# Side-chain changes in a minibinder for a DUF4431 domain-containing protein

The target is a DUF4431 domain-containing protein from Alphaproteobacteria.

Target sequence: MQLTVLLVSMALLATQPPAASAAEAEPKTCLDLRKAGGQATLSGVLTVQLFAGPPNYESIAGGDAEERAFILELPRRLCATDGEFISPTTSFDRVQVSASDEAVLGVLRAAVGSTVTVRGEAFGAHTGHHHAPLVLMATQATAASEVR

Starting binder: QEYLKGTIFINGKVKYVFWGYADDKEAFIKVLERLLKKILALPEDADITIKIKKGKEIYTFKAKKSELDLEELKKEVKKI

In silico complex, binder last:
């Protein structure tokens, strides 16, 4: 008699507090960046995209510099508020990711085209260098390689 | 869904860039209003230019700080 071993996956879900984080919530739950000290954890497909940079951030063909940015493409639209630069009624599916730590930048560069999870301070776009509705200054990045 | 990109120039230099969707102009206008309130301390003769890009179309609004009519601006932006 051959013994069939059923692998039972035990997913121990840590229950989130009643005021759940928007980063792991269902669609349409807004991330409140005022409360978490501006910290967010987001996941999506990382790309590098070209934008118009200084001096006017309008048009490369019109004489503005080229500016490359990491863009995290979210699997679902997110809404957020920072109390200043983004309204909770605004939803978006793209986040610009920046980092000053060279180790974090190395992870991001290697993971272009793949799903990544990033953590850091997030805020609404407000300068010409900001090429998506939300910006995240990553202090942590973890790439996941998936076959799809 | 079509993005709106707003750019606020003060004395010819980009000060703010902000975003929204064309199908949620109320949210876009709320962000614009918050940003304009942050520049109320500017000199009365500061040149303010607001450009709003919707696809290939660019809408331009110009005023001196002393002449800026926020209510009229919001009305014009709603027409975009």
């Amino acid at each position: 008699m051959q013994l069939t071993v059923l692998l039972v996956s035990m997913a121990l879900l840590a229950t989130q507090p009643p005021a759940a984080s928007a980063a792991e919530a269902e669609p349409k739950t807004c991330l409140d960046l005022r409360k978490a000290g501006g910290q967010a954890t987001l996941s999506g497909v990382l790309t590098v995209q070209l934008f118009a940079g200084p001096p006017n951030y309008e048009s490369i063909a019109g004489g503005d510099a080229e500016e490359r940015a990491f863009i995290l493409e979210l699997p679902r639209r997110l809404c957020a508020t920072d109390g200043e630069f983004i309204s909770p009624t605004t939803s978006f599916d793209r986040v610009q990711v920046s980092a000053s730590d060279e180790a974090v930048l190395g992870v991001l560069r290697a993971a272009v085209g793949s799903t990544v999870t990033v953590r850091g301070e997030a805020f609404g776009a407000h300068t010409g260098h900001h090429h998506a509705p939300l910006v995240l200054m990553a202090t942590q990045a973890t790439a996941a390689s998936e076959v799809r | 869904q079509e993005y709106l990109k707003g750019t606020i120039f003060i004395n010819g230099k980009v000060k703010y860039v902000f975003w929204g969707y064309a199908d949620d102009k109320e949210a876009f206008i709320k962000v614009l209003e918050r940003l304009l309130k942050k520049i109320l301390a500017l000199p009365e003769d500061a040149d303010i230019t607001i450009k709003i890009k919707k696809g290939k179309e660019i809408y331009t609004f110009k005023a001196k700080k002393s002449e800026l009519d926020l209510e009229e601006l919001k009305k014009e932006v709603k027409k975009i």

All structures and binding effects described here are computed predictions rather than experimental measurements.

## 1. A27L

When A27L is introduced, the predicted complex is much weaker, and the starting binder remains the parent. Ala27, in the binder's first helix, rests against the target's Thr89 and Thr90. With leucine there, no reliable binding mode emerges, which suggests too little room for a larger side chain.

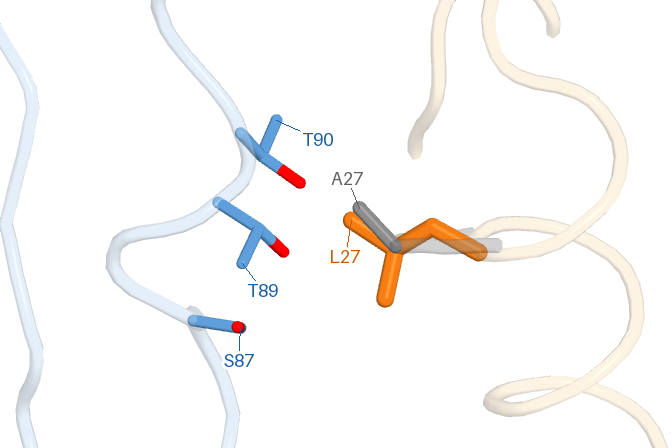
A27L beside target Ser87, Thr89 and Thr90, with the old side chain gray, the new one orange and target residues blue. Here and below, any dashes link polar atoms that lie close in one sampled model; the text counts only contacts that most of the models share.

## 2. V17E, A27P, V31R

According to the prediction, the variant with V17E, A27P and V31R binds far worse than the parent and has no dependable pose. In the parent's second strand, Val17 pairs its backbone with target His126 and touches Thr127 and Gly128, while helical Val31 lies against target Phe85 and Ile86. Charges at these packed positions could be costly, as could a proline in the helix, but the effects cannot be separated.

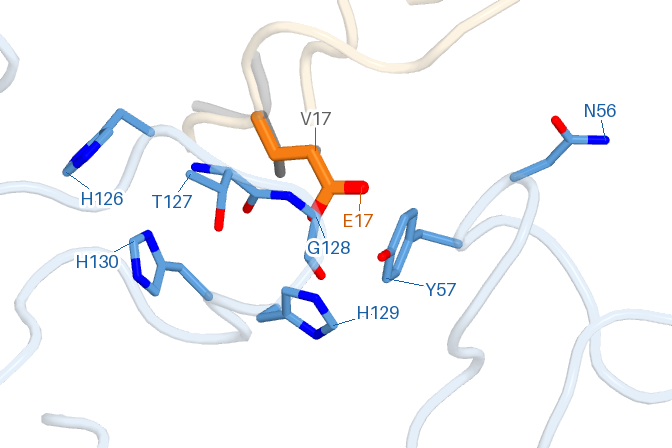
V17E overlaid on the parent's pose, near target Asn56, Tyr57 and His126 through His130.

## 3. V14I

With V14I, modelled binding deteriorates sharply. Val14, on the binder's second strand, nestles against Asn56 and Tyr57 in a target loop. Isoleucine adds just one carbon, yet the binder no longer docks convincingly, so the fit here may be very close.

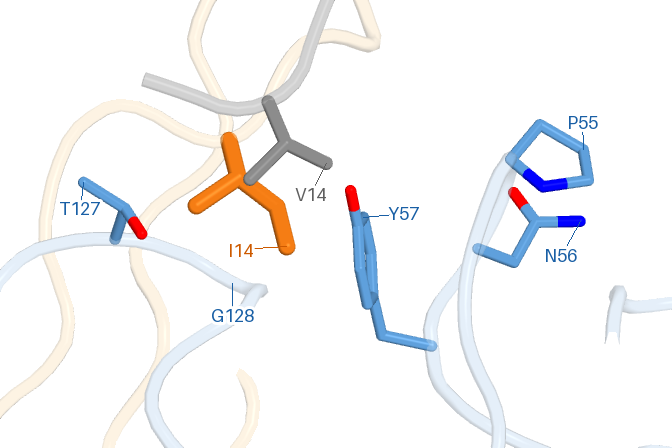
V14I among target Pro55, Asn56, Tyr57, Thr127 and Gly128.

## 4. K13E, W19F, L35I

Applied together, K13E, W19F and L35I are predicted to benefit binding, and this variant becomes the parent. On the second strand, Trp19 hydrogen-bonds to the backbone of target His130 and packs against His131, Ala132 and Pro133. Phe19 gives up the bond but keeps the packing and extends it to Ala125 and His130.

Binder position 35 touches target Phe85 as either leucine or isoleucine, and binder Tyr16 now joins it there. Position 13 has no lasting target contact before or after. The smaller ring at 19 may sit better, though no mutation can be credited alone.

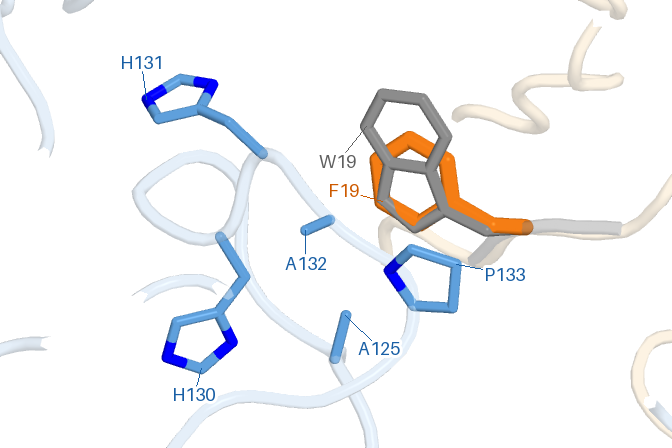
W19F beside target Ala125 and His130 through Pro133, with the old binder overlaid on the new pose.

## 5. R34K

Here's what R34K does: it lowers predicted affinity, so the parent stays. Arg34, in the first helix, lies along target Gly83 and Glu84 and hydrogen-bonds to the backbone of Glu84 and Ile86. Lysine only grazes Gly83 and Glu84, the pose shifts, and binder Val31 and Lys38 lose touch with target Phe85. Since the charge is unchanged, arginine's broad hydrogen-bonding tip is probably what matters.

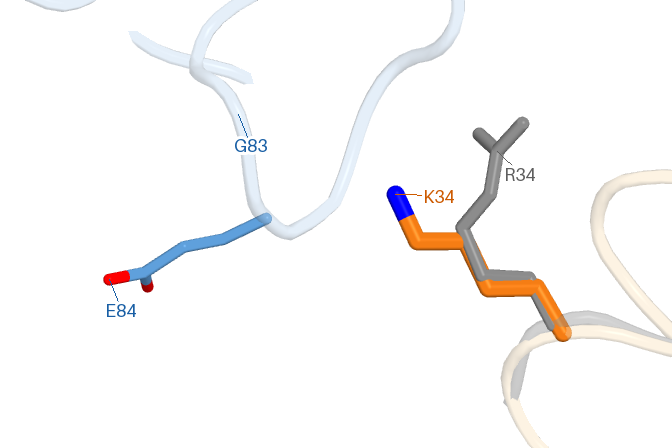
R34K near target Gly83 and Glu84, with the old binder overlaid on the new pose.

## 6. R34H

Under R34H, interaction with the target is expected to be strongly disfavoured. No trustworthy pose remains. Histidine is shorter than arginine and mostly uncharged, so it likely cannot reproduce the bonds to the target backbone around Glu84.

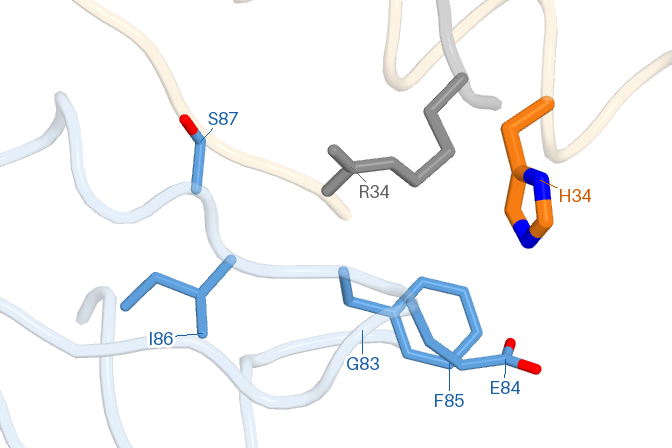
R34H alongside target Gly83 through Ser87.

## 7. I10F

When I10F is introduced, the modelled complex is tighter, and the variant takes over as parent. Position 10, on the first strand, makes no steady target contact as either residue. Elsewhere, binder Tyr3 gains a hydrogen bond to target Arg94. The effect may be indirect, as local contacts do not explain it.

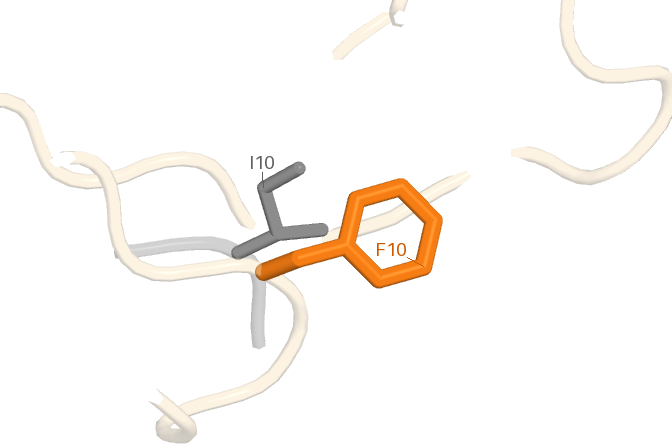
I10F, with no target residue near enough to be drawn.

## 8. F9W, K38Q, K51R

The prediction has the F9W, K38Q and K51R variant binding far worse than the parent, without a credible pose. Binder Phe9 normally packs against target Asn56 and Glu58, Lys38 forms a salt bridge with target Glu84, and Lys51 forms one with Glu58. Glutamine removes a charge, while the larger tryptophan and arginine could crowd Glu58. Any of these might be responsible.

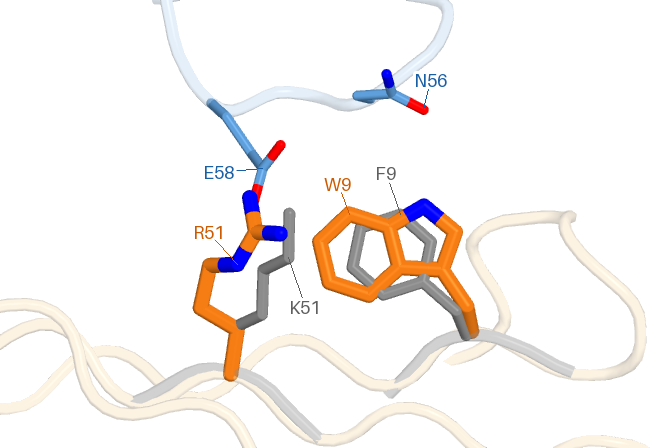
F9W and K51R overlaid on the parent's pose, near target Asn56 and Glu58.

## 9. Q1M, V14P, Y21S

With Q1M, V14P and Y21S, predicted binding holds about steady, and the parent is kept. Tyr21, on the second strand, packs against target Arg77, Ser91 and Phe92 and hydrogen-bonds to Asp93, whereas serine merely brushes Thr90 and Ser91. Binder Gln1 touches only Arg77, but methionine also reaches Ser91, Phe92 and Asp93, perhaps compensating. Binder Tyr3 gains contact with Phe92 too, while losing its bond to Arg94.

Pro14, close to valine in size, preserves the packing against target Asn56 and Tyr57.

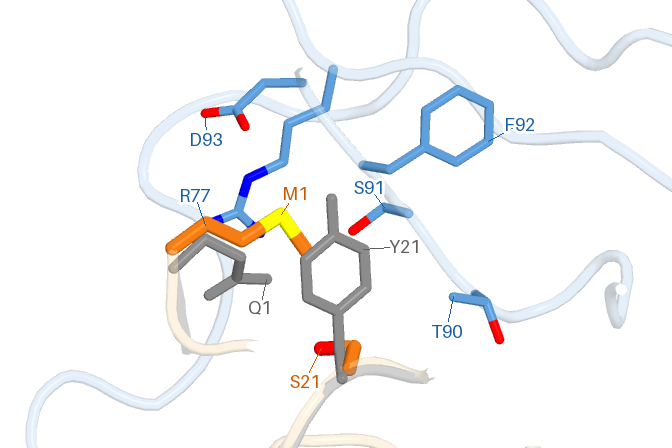
Y21S and Q1M near target Arg77 and Thr90 through Asp93, with the old binder overlaid on the new pose.

## 10. V14A

Applied to this binder, V14A is predicted to be highly detrimental, leaving no well-defined complex. Alanine probably underfills the space against target Asn56 and Tyr57. Since isoleucine also fares badly and proline is tolerated in combination, the site seems to select for size.

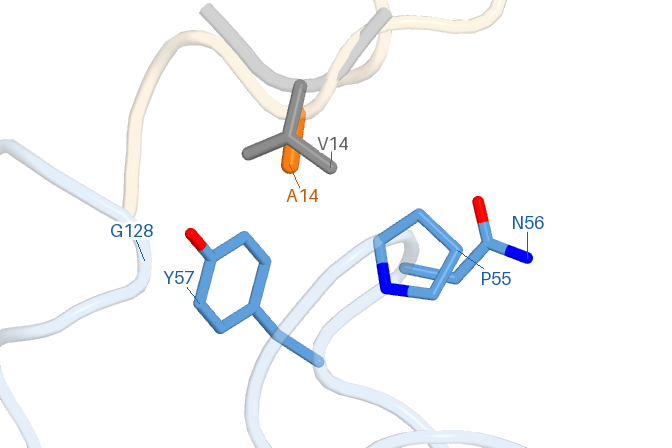
V14A near target Pro55, Asn56, Tyr57 and Gly128.

## 11. F19L

F19L lowers the computed affinity steeply. Leucine still meets target His131, Ala132 and Pro133 but loses Ala125 and His130. Binder Val17 gains a backbone bond to target Thr127, while binder Gln1 and Tyr21 let go of Arg77 and Tyr3 loses a bond to Asp93. A flat aromatic ring appears to cover this site in a way that leucine cannot.

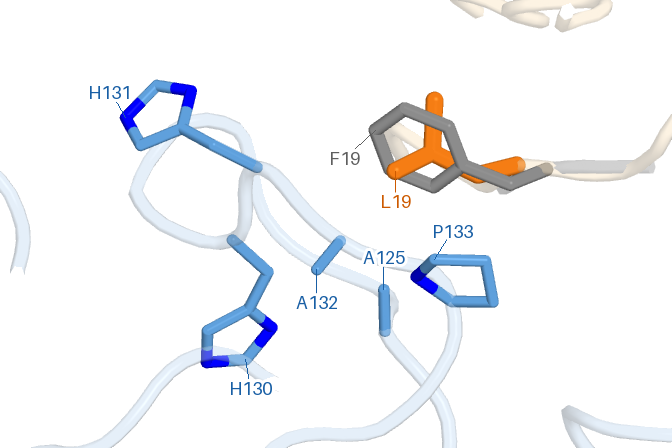
F19L against target Ala125 and His130 through Pro133.

## 12. K5W

Under K5W, the modelled interaction is heavily disfavoured and the binding mode becomes uncertain. Lys5, on the first strand, donates a hydrogen bond to the backbone of target Tyr57. Tryptophan replaces a flexible, charged chain with a rigid ring system that probably cannot make the same bond and may not fit.

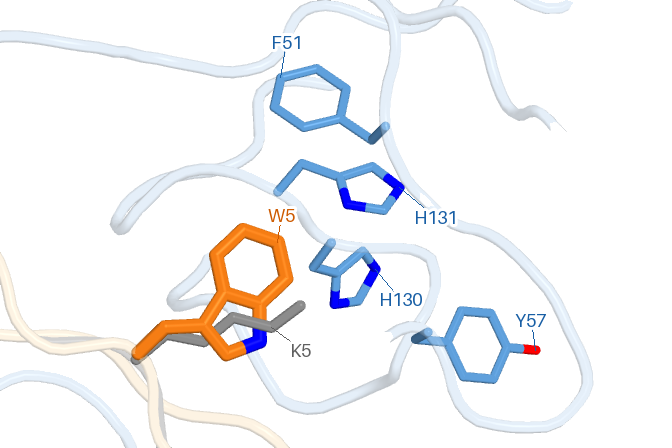
K5W overlaid on the parent's pose, near target Phe51, Tyr57, His130 and His131.

## 13. K51Y

When K51Y is introduced, the predicted complex is far weaker. Lys51, on the third strand, both packs against target Glu58 and pairs with its charge, while tyrosine hardly reaches it. Binder Thr7 picks up a hydrogen bond to Glu58, but that apparently cannot replace the salt bridge.

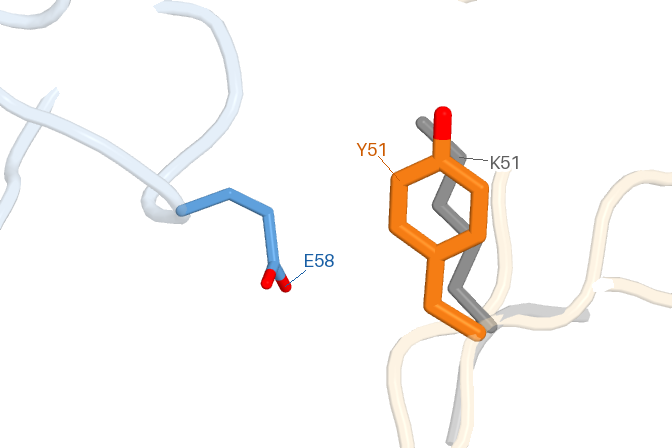
K51Y next to target Glu58.

## 14. Y3F

According to the prediction, Y3F binds about as well as the parent, which is retained. Removing the hydroxyl from this first-strand residue costs its hydrogen bonds to target Asp93 and Arg94, but the ring still packs against Arg94 and Pro133. Those bonds seem dispensable, though a new one from binder Arg34 to the target's Ile86 backbone may offset their loss.

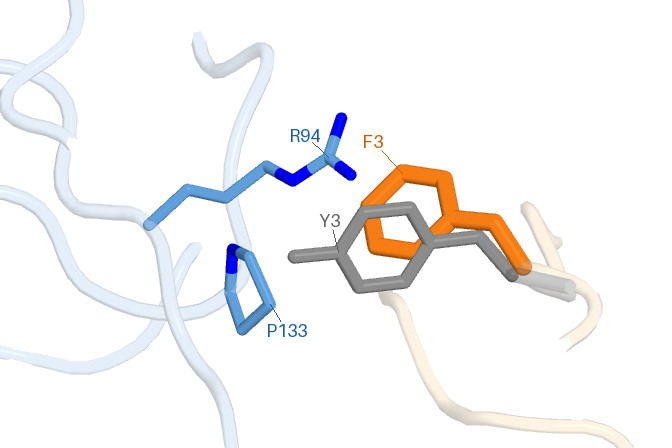
Y3F beside target Arg94 and Pro133, with the old binder overlaid on the new pose.

## 15. V17L, Y21F, A27D

With V17L, Y21F and A27D, computed binding falls off badly and no convincing pose is found. Leucine changes the shape presented to target Thr127 and Gly128, phenylalanine lacks the hydroxyl available to target Asp93, and aspartate puts a charge against target Thr90. Crowding at binder position 27 would agree with A27L, but the cause is not isolated.

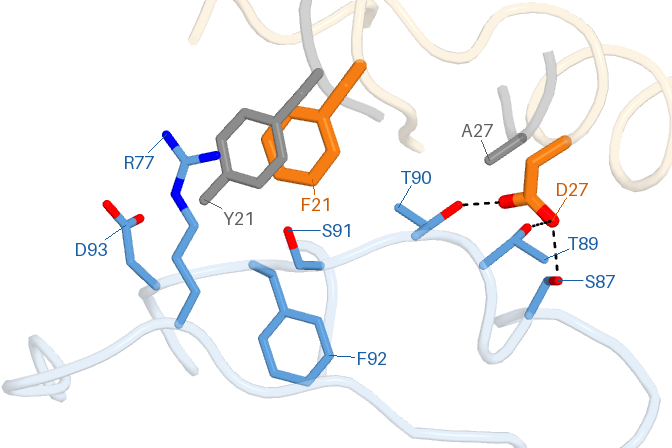
Y21F and A27D near target Arg77, Ser87 and Thr89 through Asp93.

## 16. V14L, A27F, R34H

Applied together, V14L, A27F and R34H are predicted to do severe harm, again without a reliable pose. The variant enlarges the binder side chains facing target Asn56, Tyr57 and Thr90, and removes the arginine that bonds to the Glu84 backbone. R34H was very damaging alone, so little can be concluded about the other mutations.

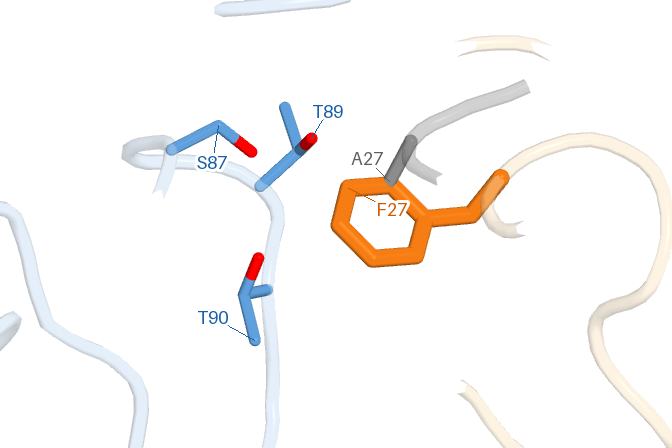
A27F beside target Ser87, Thr89 and Thr90.

## 17. Y21I

Here's what Y21I does: it raises predicted affinity, and the mutation is carried forward. Isoleucine gives up tyrosine's packing against target Arg77, Ser91 and Phe92 and its bonds to Asp93, settling against Thr90 instead. Binder Gln1 now hydrogen-bonds to the target's Ser91 backbone, and binder Asp24 to Thr89, although binder Val31 loses contact with Ile86 and Ser87.

The Asp24 bond also appears in the variant containing Y21S. Removing the large ring may let this target loop approach differently, with isoleucine supplying packing that serine lacks.

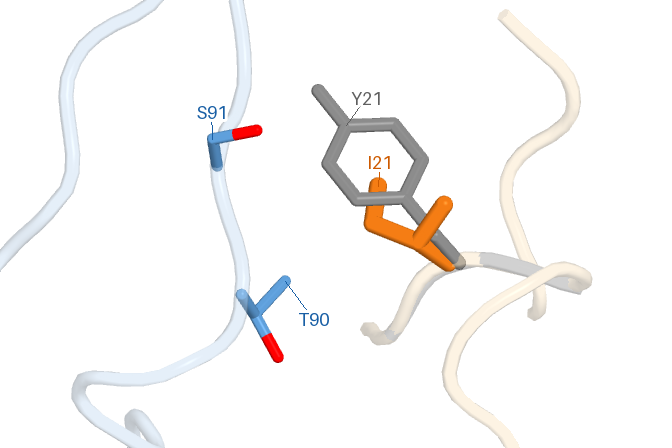
Y21I near target Thr90 and Ser91, with the old binder overlaid on the new pose.

## The final design

The best design carries I10F, K13E, W19F, Y21I and L35I. It is predicted to bind far better than the starting binder, with a confidently modelled interface.

Final sequence: QEYLKGTIFFNGEVKYVFFGIADDKEAFIKVLERILKKILALPEDADITIKIKKGKEIYTFKAKKSELDLEELKKEVKKI

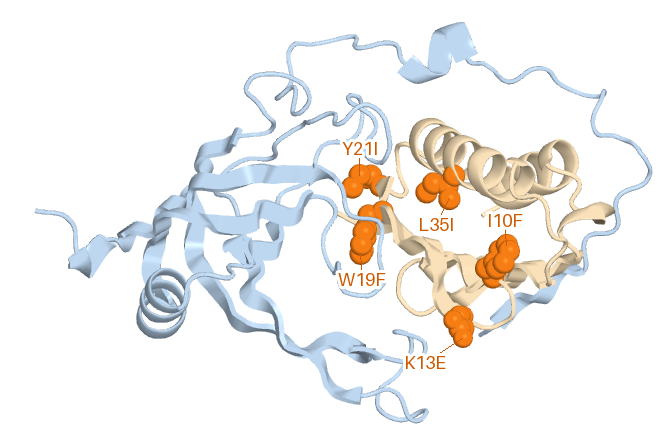
The final complex, with the target pale blue, the binder pale orange and side chains that differ from the start as orange spheres.

## What this target wants from a binder

The predictions favour a binder strand that pairs with target His126 through Val17 and presents an aromatic ring, rather than leucine, at position 19 to Ala125 and His130 through Pro133. Near the target's Asn56 to Glu58 loop, they favour a valine-sized residue at binder position 14, Lys5 for the Tyr57 backbone and Lys51 for Glu58.

On the binder's helix, Arg34 is preferred over lysine or histidine for bonding to the Glu84 backbone, while Val31 and Ile35 provide nonpolar cover for target Phe85. Facing target Thr90, the models favour alanine at binder position 27 and isoleucine over tyrosine at 21. Binder position 3 tolerates either tyrosine or phenylalanine, and Phe10 helps without touching the target.

The changes to avoid, by these predictions, are added bulk at 27, a larger or smaller side chain at 14, and aromatic replacements for the lysines at 5 and 51.